# Side-chain replacements in a nanobody directed at a Myxococcota tetratricopeptide repeat protein

The target was a tetratricopeptide repeat protein from Myxococcota.

Target sequence: MGIRAATCACLLIGVSLATTSQAQGTAKQDKPAKADSGAVKKDPDGLKGISPFWEAVNRGNSAYIARDYDKAITEFREAITKEPQNALGHYRMAEAQRAKGDLPAAEASLTDALRYAGNNPPLRAKIQFLMADLKEREKAYDDAIAKWTDYEGAAAKPESKAYAETAPERKKRIETWKQLVKDYGAVKARIAKRLAEDDKK

Starting nanobody, numbered sequentially along the chain: EVQLLESGGGLVQPGGSLRLSCAASGRTLSGFHLAWFRQAPGKERELVSEIFVSGIAAYADSVKGRFTISRDNSKNTLYLQMNSLKPEDTAVYYCNAELTTAYYTLDYWGQGTLVTVSS

Predicted complex (target, then binder):
Amino acid sequence: MGIRAATCACLLIGVSLATTSQAQGTAKQDKPAKADSGAVKKDPDGLKGISPFWEAVNRGNSAYIARDYDKAITEFREAITKEPQNALGHYRMAEAQRAKGDLPAAEASLTDALRYAGNNPPLRAKIQFLMADLKEREKAYDDAIAKWTDYEGAAAKPESKAYAETAPERKKRIETWKQLVKDYGAVKARIAKRLAEDDKK
Amino acid sequence: EVQLLESGGGLVQPGGSLRLSCAASGRTLSGFHLAWFRQAPGKERELVSEIFVSGIAAYADSVKGRFTISRDNSKNTLYLQMNSLKPEDTAVYYCNAELTTAYYTLDYWGQGTLVTVSS
């Protein structure tokens, strides 16, 4: 009762809801409990004891591996319908949308994923990594630098299990690309001017 | 600052329909998670329906198949189409808009619109 709905409803009063106390509800969103002590065994509820949410995620993962991104997105949307407040469904859909090249859709899905990742530092870092990577792919370099700074903050937490040094490395790469684009533009303009002058001869 | 104003509530007979609107001013809703909540007399406020930034809609089990949430970003407005209304749907309906960033969450509520389903 106080798990997902409470996070959405009762905390909408406070501006500092980002802390939503990571209300402690951490473990239940990480991974389904295994049905037994380690041997693979069918769960009485179906495929390896997997809820309808996980059935849809598994179908989506299979489609993603097969590079059928339209089907992957459809299956991850089904997963979201089953557990709308589970960050993983939104995150997986964002990955598929990114792979399909629909970067605005991926950004929207990541924003939705971030909303539910407060009690899961590893997933939160993955979401912010992908947000930053998307801005690089869009060549929105100033925005990408800001997003890498966000990621660096999340990755600095030991619980994230993330590699924070990626952020300064990516920022440096962005600065190099910005300079190369400037340099190339100047060269290209010089060549075009020379060609126009030759045409008049 | 976002301000939300609900409208479209009223008295309707069981089996009837209503369309609620929530008009926003102050800033665009295009990056917001949007939702309808309701509070019946003597009960806690409950989530009725939500529409994610991605455009996916989700519904409480009690309203699935009867209610449809939608947004029109060009009009900066959230809608709830309510069909096959039942006396149990009687409540004050609230519009909610939430913006989540890496650092904080901003949360806005309307004042509510009353829906009464009664013979």
């Amino acid at each position: 009762m106080g798990i997902r709905a409470a996070t959405c409803a009762c905390l909408l009063i406070g501006v500092s809801l980002a802390t939503t106390s990571q209300a402690q509800g951490t473990a239940k969103q990480d991974k389904p409990a295994k049905a037994d002590s380690g041997a693979v065994k069918k769960d009485p509820d179906g495929l390896k004891g997997i809820s309808p949410f996980w059935e849809a995620v598994n179908r989506g993962n299979s489609a993603y591996i097969a590079r059928d991104y339209d089907k992957a997105i459809t299956e991850f949307r089904e997963a979201i319908t089953k557990e709308p407040q589970n960050a993983l469904g939104h995150y997986r859909m964002a990955e598929a949308q990114r792979a399909k090249g629909d970067l605005p859709a991926a950004e929207a899905s990541l924003t939705d994923a971030l909303r539910y990742a407060g009690n899961n530092p590893p997933l939160r870092a993955k979401i912010q990594f992908l947000m930053a990577d998307l801005k690089e792919r869009e060549k929105a370099y100033d925005d990408a630098i800001a997003k890498w700074t966000d990621y660096e903050g999340a990755a600095a937490k030991p619980e994230s299990k993330a590699y924070a040094e990626t952020a300064p490395e990516r920022k440096k790469r962005i600065e190099t690309w910005k300079q190369l684009v400037k340099d190339y533009g100047a060269v290209k303009a010089r060549i075009a001017k020379r060609l126009a002058e030759d045409d008049k001869k | 600052e976002v301000q939300l104003l609900e409208s479209g509530g009223g008295l309707v007979q069981p089996g009837g329909s209503l369309r609620l609107s929530c008009a926003a001013s102050g800033r665009t809703l295009s990056g917001f998670h949007l939702a309808w909540f309701r509070q019946a007399p003597g009960k806690e406020r409950e989530l009725v329906s939500e529409i994610f930034v991605s455009g996916i809609a989700a519904y409480a089990d009690s309203v699935k198949g009867r209610f449809t949430i939608s947004r029109d970003n060009s009009k900066n407005t959230l809608y709830l189409q309510m069909n096959s209304l039942k006396p149990e749907d009687t409540a004050v309906y609230y519009c909610n808009a939430e913006l989540t960033t890496a650092y904080y969450t901003l949360d806005y509520w309307g004042q509510g619109t009353l829906v009464t389903v009664s013979s």

All structures and binding effects were computed rather than measured, and may be mistaken.

## 1. Leu29→Ile

Leu29, in the binder's CDR1, had no stable contact with the target. Replacing it with isoleucine left predicted binding about level with the parent sequence, meaning the best design so far, which was retained. The pose shifted, but Ile29 also formed no lasting contact, so the exchange of hydrophobic isomers probably mattered little.

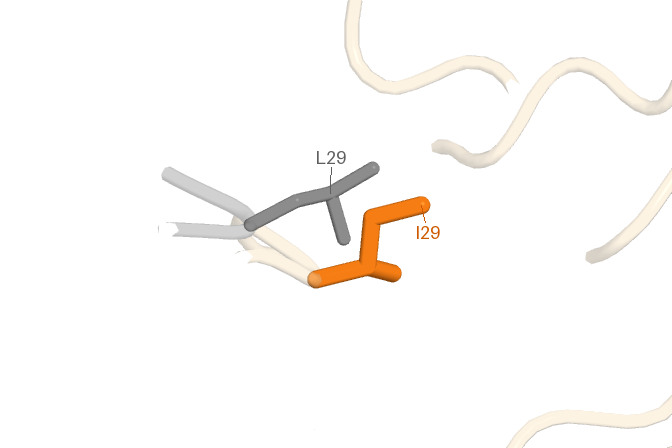
Leu29→Ile, with no target residue near enough to draw; close-ups show the old side chain in gray, the new in orange and target residues in blue. Throughout, dashed lines are the polar contacts of just the one model drawn; the description keeps to bonds found in a majority of the models.

## 2. Tyr103→Pro

In CDR3, Tyr103 lay against the target's Asp150 and hydrogen-bonded to it. Relative to the parent sequence, proline here made a poorer predicted binder and was dropped. Pro103 had no persistent contact, the pose moved, and the binder's Ala102 lost its backbone hydrogen bond to target Arg124. Proline cannot donate a hydrogen bond and restricts the backbone, which may have unsettled the loop.

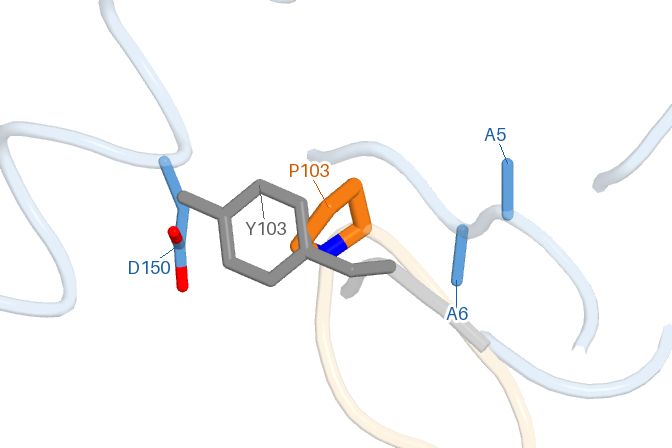
Tyr103→Pro, with target Ala5, Ala6 and Asp150.

## 3. Ala102→Gln

Ala102 of CDR3 touched target Asp150 and bonded through its backbone to Arg124. The glutamine replacement was predicted to be neutral and was not adopted. In a shifted pose, Gln102 contacted the target's Met131 and Asp150 and hydrogen-bonded to Lys147 and Asp150, while the Arg124 bond disappeared. The new interactions apparently only compensated for what was given up.

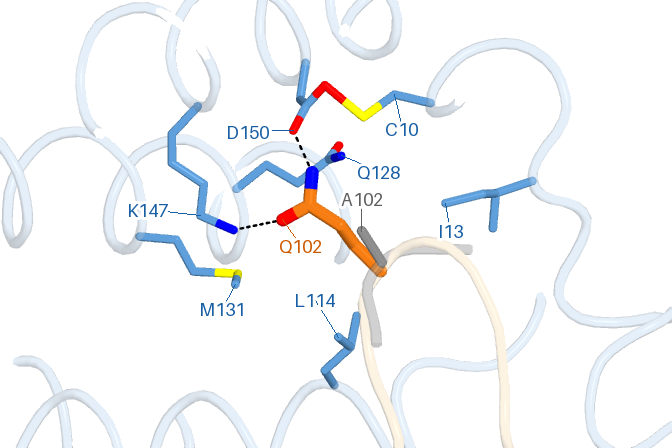
Ala102→Gln, with the old binder laid onto the new pose, near target Met131, Lys147 and Asp150.

## 4. Val53→Asn/Ile56→Val/Tyr103→Phe/Thr105→Asn

In CDR2, Val53 rested on the target's Ala108, Thr111 and Asp112, with a backbone hydrogen bond to Asp112, while Ile56 lay against Arg77, Ile80 and Met93. In CDR3, Tyr103 bonded to target Asp150, and Thr105 had no regular partner. This design was expected to bind far more weakly than the parent sequence and was discarded. It could not be placed reliably on the target. Reduced hydrophobic contact in CDR2 or loss of the tyrosine hydroxyl could have contributed, but the effects were not separable.

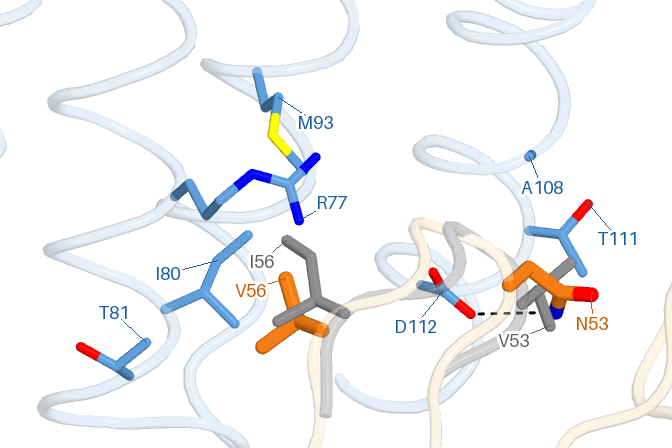
Val53→Asn and Ile56→Val, with target Arg77, Ile80, Met93, Ala108, Thr111 and Asp112.

## 5. Ser54→Arg

Ser54 of CDR2 hydrogen-bonded to target Asp112 through both backbone and side chain. With arginine here, the design fell far below the parent sequence in predicted binding and was set aside. No dependable pose emerged. Although arginine can pair with aspartate, it was probably too long for a site where serine sat close against the target helix.

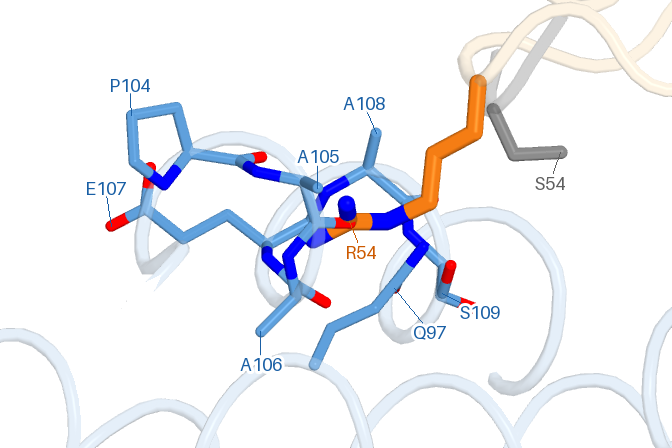
Ser54→Arg, laid onto the earlier design's pose, near target Gln97, Ala105, Ala108 and Ser109.

## 6. His33→Val

His33 in CDR1 lay along target Arg115 and formed a hydrogen bond with it. Valine lowered predicted binding, and the parent sequence stood. Val33 still touched Arg115 without the bond, and the pose shifted, with the binder's Glu50 gaining a salt bridge to Arg115. The small side chain may have filled this space too poorly for that bridge to compensate.

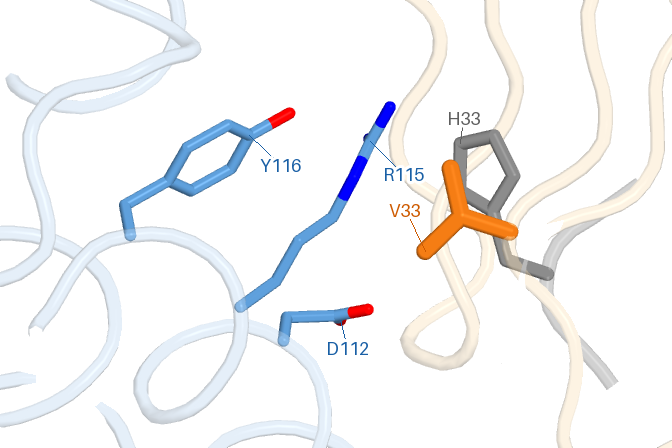
His33→Val, with target Asp112, Arg115 and Tyr116.

## 7. Leu106→Val

Leu106 of CDR3 did not consistently reach the target. Shortening it to valine gave a binder predicted to be about equivalent to the parent sequence, which was kept. Val106 likewise lacked a stable partner, suggesting that this side chain contributed little to the interface.

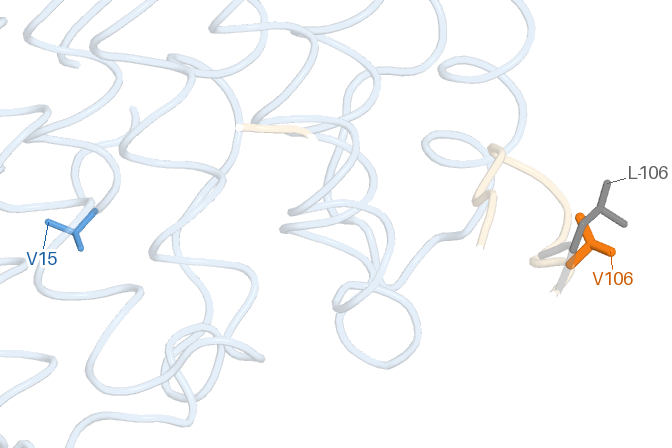
Leu106→Val, with target Val15.

## 8. Glu98→Val

Glu98 in CDR3 pressed against target Arg115 and formed a salt bridge with it. Valine was a predicted improvement, and this design became the parent sequence. Val98 kept the contact without the charge, and the binder's His33 gained a hydrogen bond to target Tyr116. Arginine offers a nonpolar stem as well as a charged tip, and the salt bridge may not have repaid the cost of stripping water from glutamate.

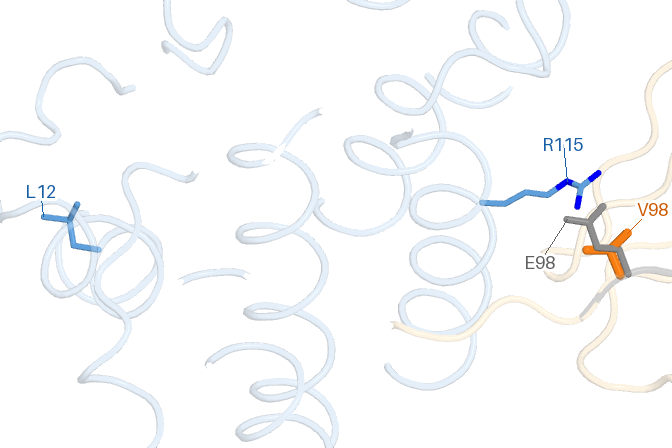
Glu98→Val, with target Leu12 and Arg115.

## 9. Glu50→Gly/Ile56→Val/Thr101→Ile/Tyr103→Phe

Glu50 of CDR2 hydrogen-bonded to the target's Gln85 and Tyr116, and Ile56 covered Arg77, Ile80 and Met93. In CDR3, Thr101 grazed target Leu114 and Tyr103 bonded to Asp150. The variant was expected to bind much more weakly than the parent sequence and was not pursued. Its position on the target was uncertain. It shared Ile56→Val and Tyr103→Phe with design 4, which cast suspicion on them, although neither was tested alone and Glu50→Gly also removed a hydrogen-bonding group.

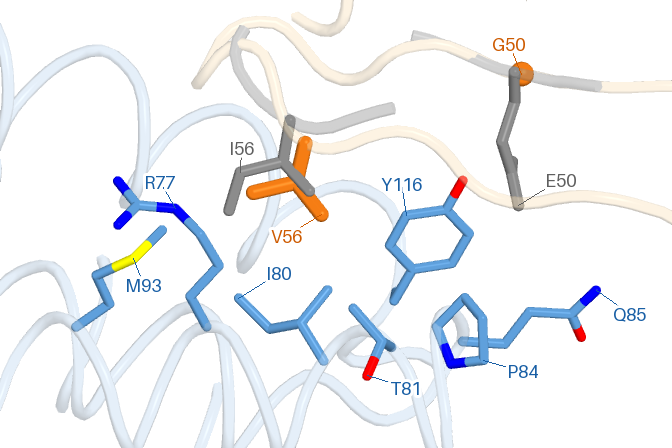
Ile56→Val and Glu50→Gly, with target Arg77, Ile80, Gln85, Met93 and Tyr116.

## 10. Ile56→Lys

Here only Ile56, which nestled against the target's Arg77, Ile80 and Met93, was replaced. The lysine design underperformed the parent sequence by a wide predicted margin and was discarded. No trustworthy pose was obtained. A positive charge on a largely hydrophobic patch, and beside an arginine, was a plausible cause.

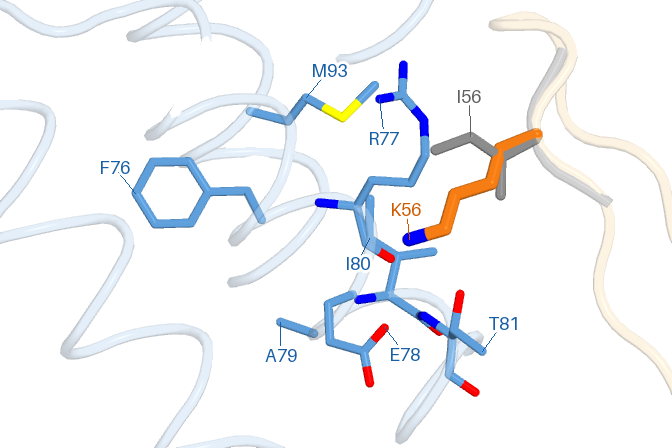
Ile56→Lys, laid onto the earlier design's pose, near target Arg77, Ile80 and Met93.

## 11. Ala58→Val

Ala58 of CDR2 touched Pro84 in a target loop. Valine raised predicted binding and was carried into the parent sequence. Val58 met the same proline, while the binder's His33 and Glu50 both lost hydrogen bonds to target Tyr116. The larger side chain may have covered the proline ring better in this background, though the contacts did not clearly explain the gain.

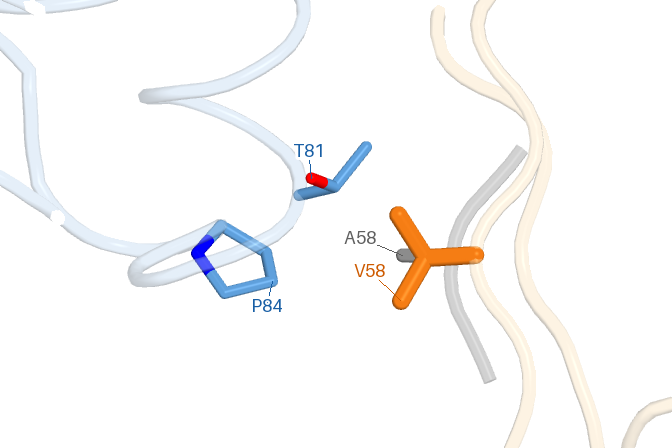
Ala58→Val, with target Thr81 and Pro84.

## 12. Gly31→Asn

Gly31 in CDR1 only brushed target Thr111. Asparagine produced a binder predicted to be comparable to the parent sequence, which remained unchanged. Asn31 made the same marginal contact, so the interface's edge apparently had room for a side chain without benefiting from it.

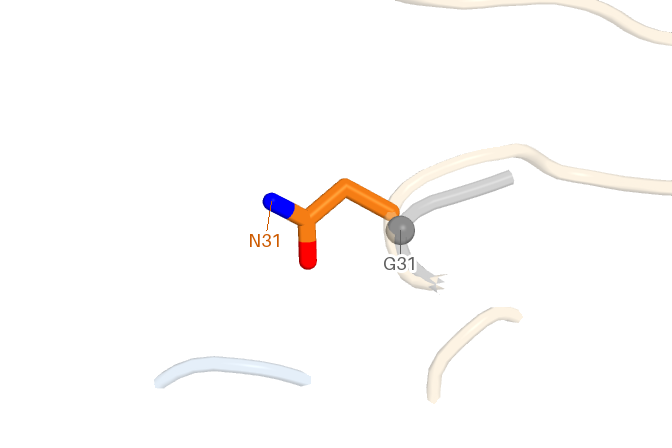
Gly31→Asn, with no target residue close enough to be drawn.

## 13. Thr28→Ser/Gly31→Asn/His33→Ile/Tyr103→Arg

In CDR1, Thr28 had no lasting contact, Gly31 skimmed target Thr111 and His33 lay on Arg115. Tyr103 in CDR3 touched and hydrogen-bonded to target Asp150. Together the replacements were a predicted improvement, and all entered the parent sequence.

Ser28 and Asn31 remained peripheral. Ile33 contacted both Arg115 and Tyr116 of the target, Arg103 formed a salt bridge with Asp150, and the binder's Glu50 regained its bond to Tyr116. Isoleucine may have filled space that valine left open in design 6, and arginine complemented the aspartate's charge, but neither could be credited individually.

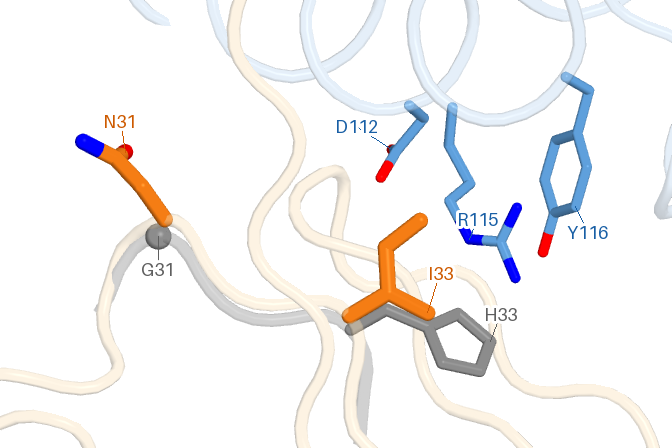
His33→Ile and Gly31→Asn, with target Asp112, Arg115 and Tyr116.

## 14. Thr100→Leu

Thr100 of CDR3 sat against the target's Leu114 and Arg115. The leucine variant was expected to bind far more weakly than the parent sequence and was dropped. Leu100 touched the same residues, so the contacts did not account for the decline. Its extra bulk may have fitted poorly, or threonine may have helped shape the loop.

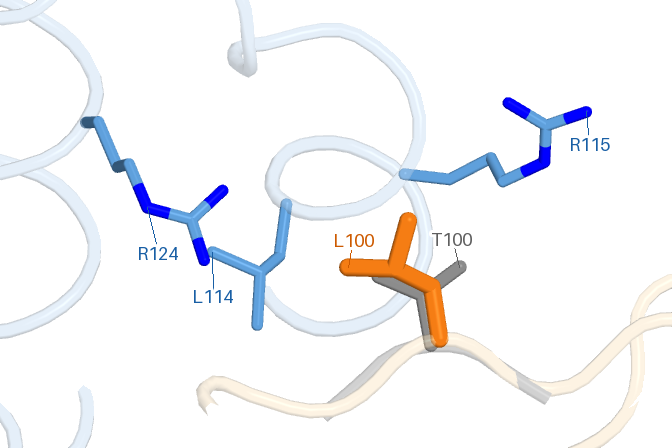
Thr100→Leu, with target Leu114, Arg115 and Arg124.

## 15. Val58→Ala

Val58, lying on target Pro84, was returned to alanine. This design roughly matched the parent sequence in predicted binding, and valine was retained. Ala58 still touched Pro84, and the binder's Glu50 gained a hydrogen bond to target Gln85, perhaps offsetting the smaller side chain. The advantage of valine in design 11 thus seemed modest or dependent on the surrounding sequence.

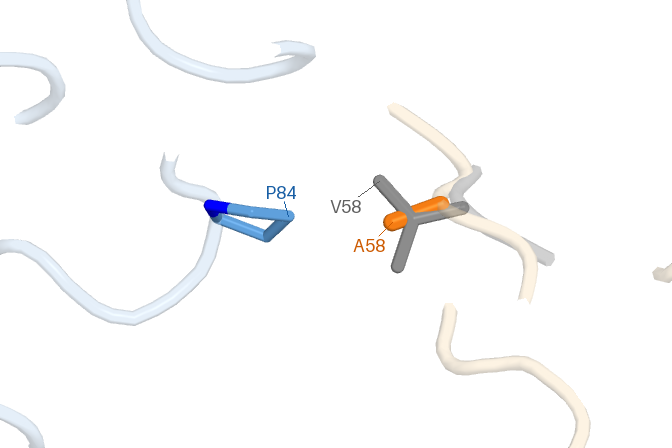
Val58→Ala, with target Pro84.

## 16. Phe52→Arg

Phe52 of CDR2 was surrounded by the target's Pro84, His90, Asp112 and Tyr116. Arginine sharply reduced predicted binding, and the parent sequence was kept. In a shifted pose, Arg52 contacted His90, Asp112 and Tyr116 and hydrogen-bonded to Tyr116 and the Pro84 backbone. These bonds probably could not make up for burying a charge where an aromatic ring had fitted among other rings.

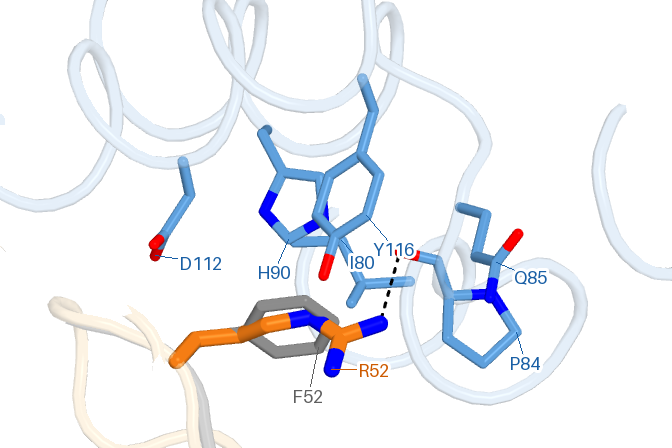
Phe52→Arg, with target Pro84, His90, Asp112 and Tyr116.

## 17. Glu50→Met/Phe52→Asn/Ser54→Pro/Arg103→Asn

In CDR2, Glu50 bonded to target Tyr116, Phe52 lay among Pro84, His90, Asp112 and Tyr116, and Ser54 bonded to Asp112. Arg103 of CDR3 paired with target Asp150. Relative to the parent sequence, this design was a far poorer predicted binder and was not adopted. It yielded no credible pose. Each replacement removed a group that had engaged the target, so the loss could not be assigned to any one.

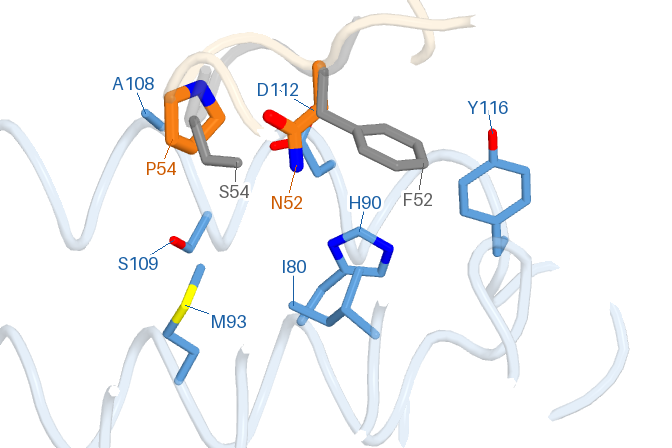
Phe52→Asn and Ser54→Pro, laid onto the earlier design's pose, near target His90, Asp112 and Tyr116.

## The best design and what the predictions favored

Design 13 was the best overall, carrying Thr28→Ser/Gly31→Asn/His33→Ile/Ala58→Val/Glu98→Val/Tyr103→Arg relative to the start. It was predicted to bind far better than the starting nanobody, and its interface was modelled with confidence.

Final sequence: EVQLLESGGGLVQPGGSLRLSCAASGRSLSNFILAWFRQAPGKERELVSEIFVSGIAVYADSVKGRFTISRDNSKNTLYLQMNSLKPEDTAVYYCNAVLTTARYTLDYWGQGTLVTVSS

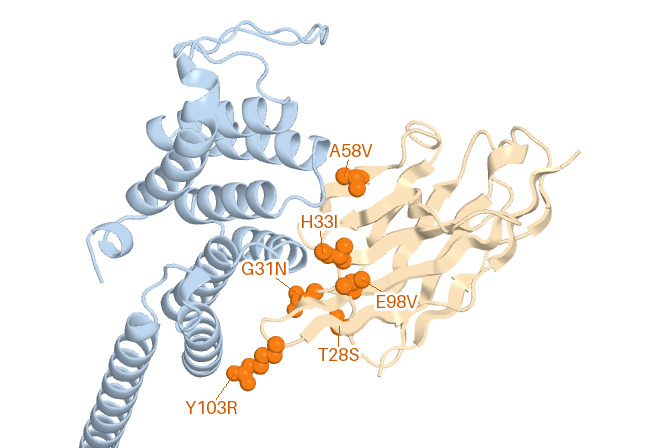
The final complex, with the target in pale blue, the binder in pale orange and side chains differing from the start as orange spheres.

The predictions favored preserving the binder's CDR2 core: aromatic Phe52 among the target's Pro84, His90 and Tyr116, hydrophobic Ile56 on Ile80 and Met93, and small, polar Ser54 at Asp112. The best design also kept Val53 against target Asp112 and Glu50 bonded to Tyr116, although neither was varied alone. Binder position 58 accepted alanine or valine against Pro84.

Around target Arg115, the predictions favored nonpolar valine over glutamate at binder position 98, and compact threonine at 100. Ile33 beside Arg115 and Arg103 opposite Asp150 were supported only as part of a combination. Binder positions 29, 31, 102 and 106 tolerated the replacements tried. The changes to avoid, on these predictions, were long, positively charged side chains at 52, 54 or 56, leucine at 100, proline at 103 and valine at 33.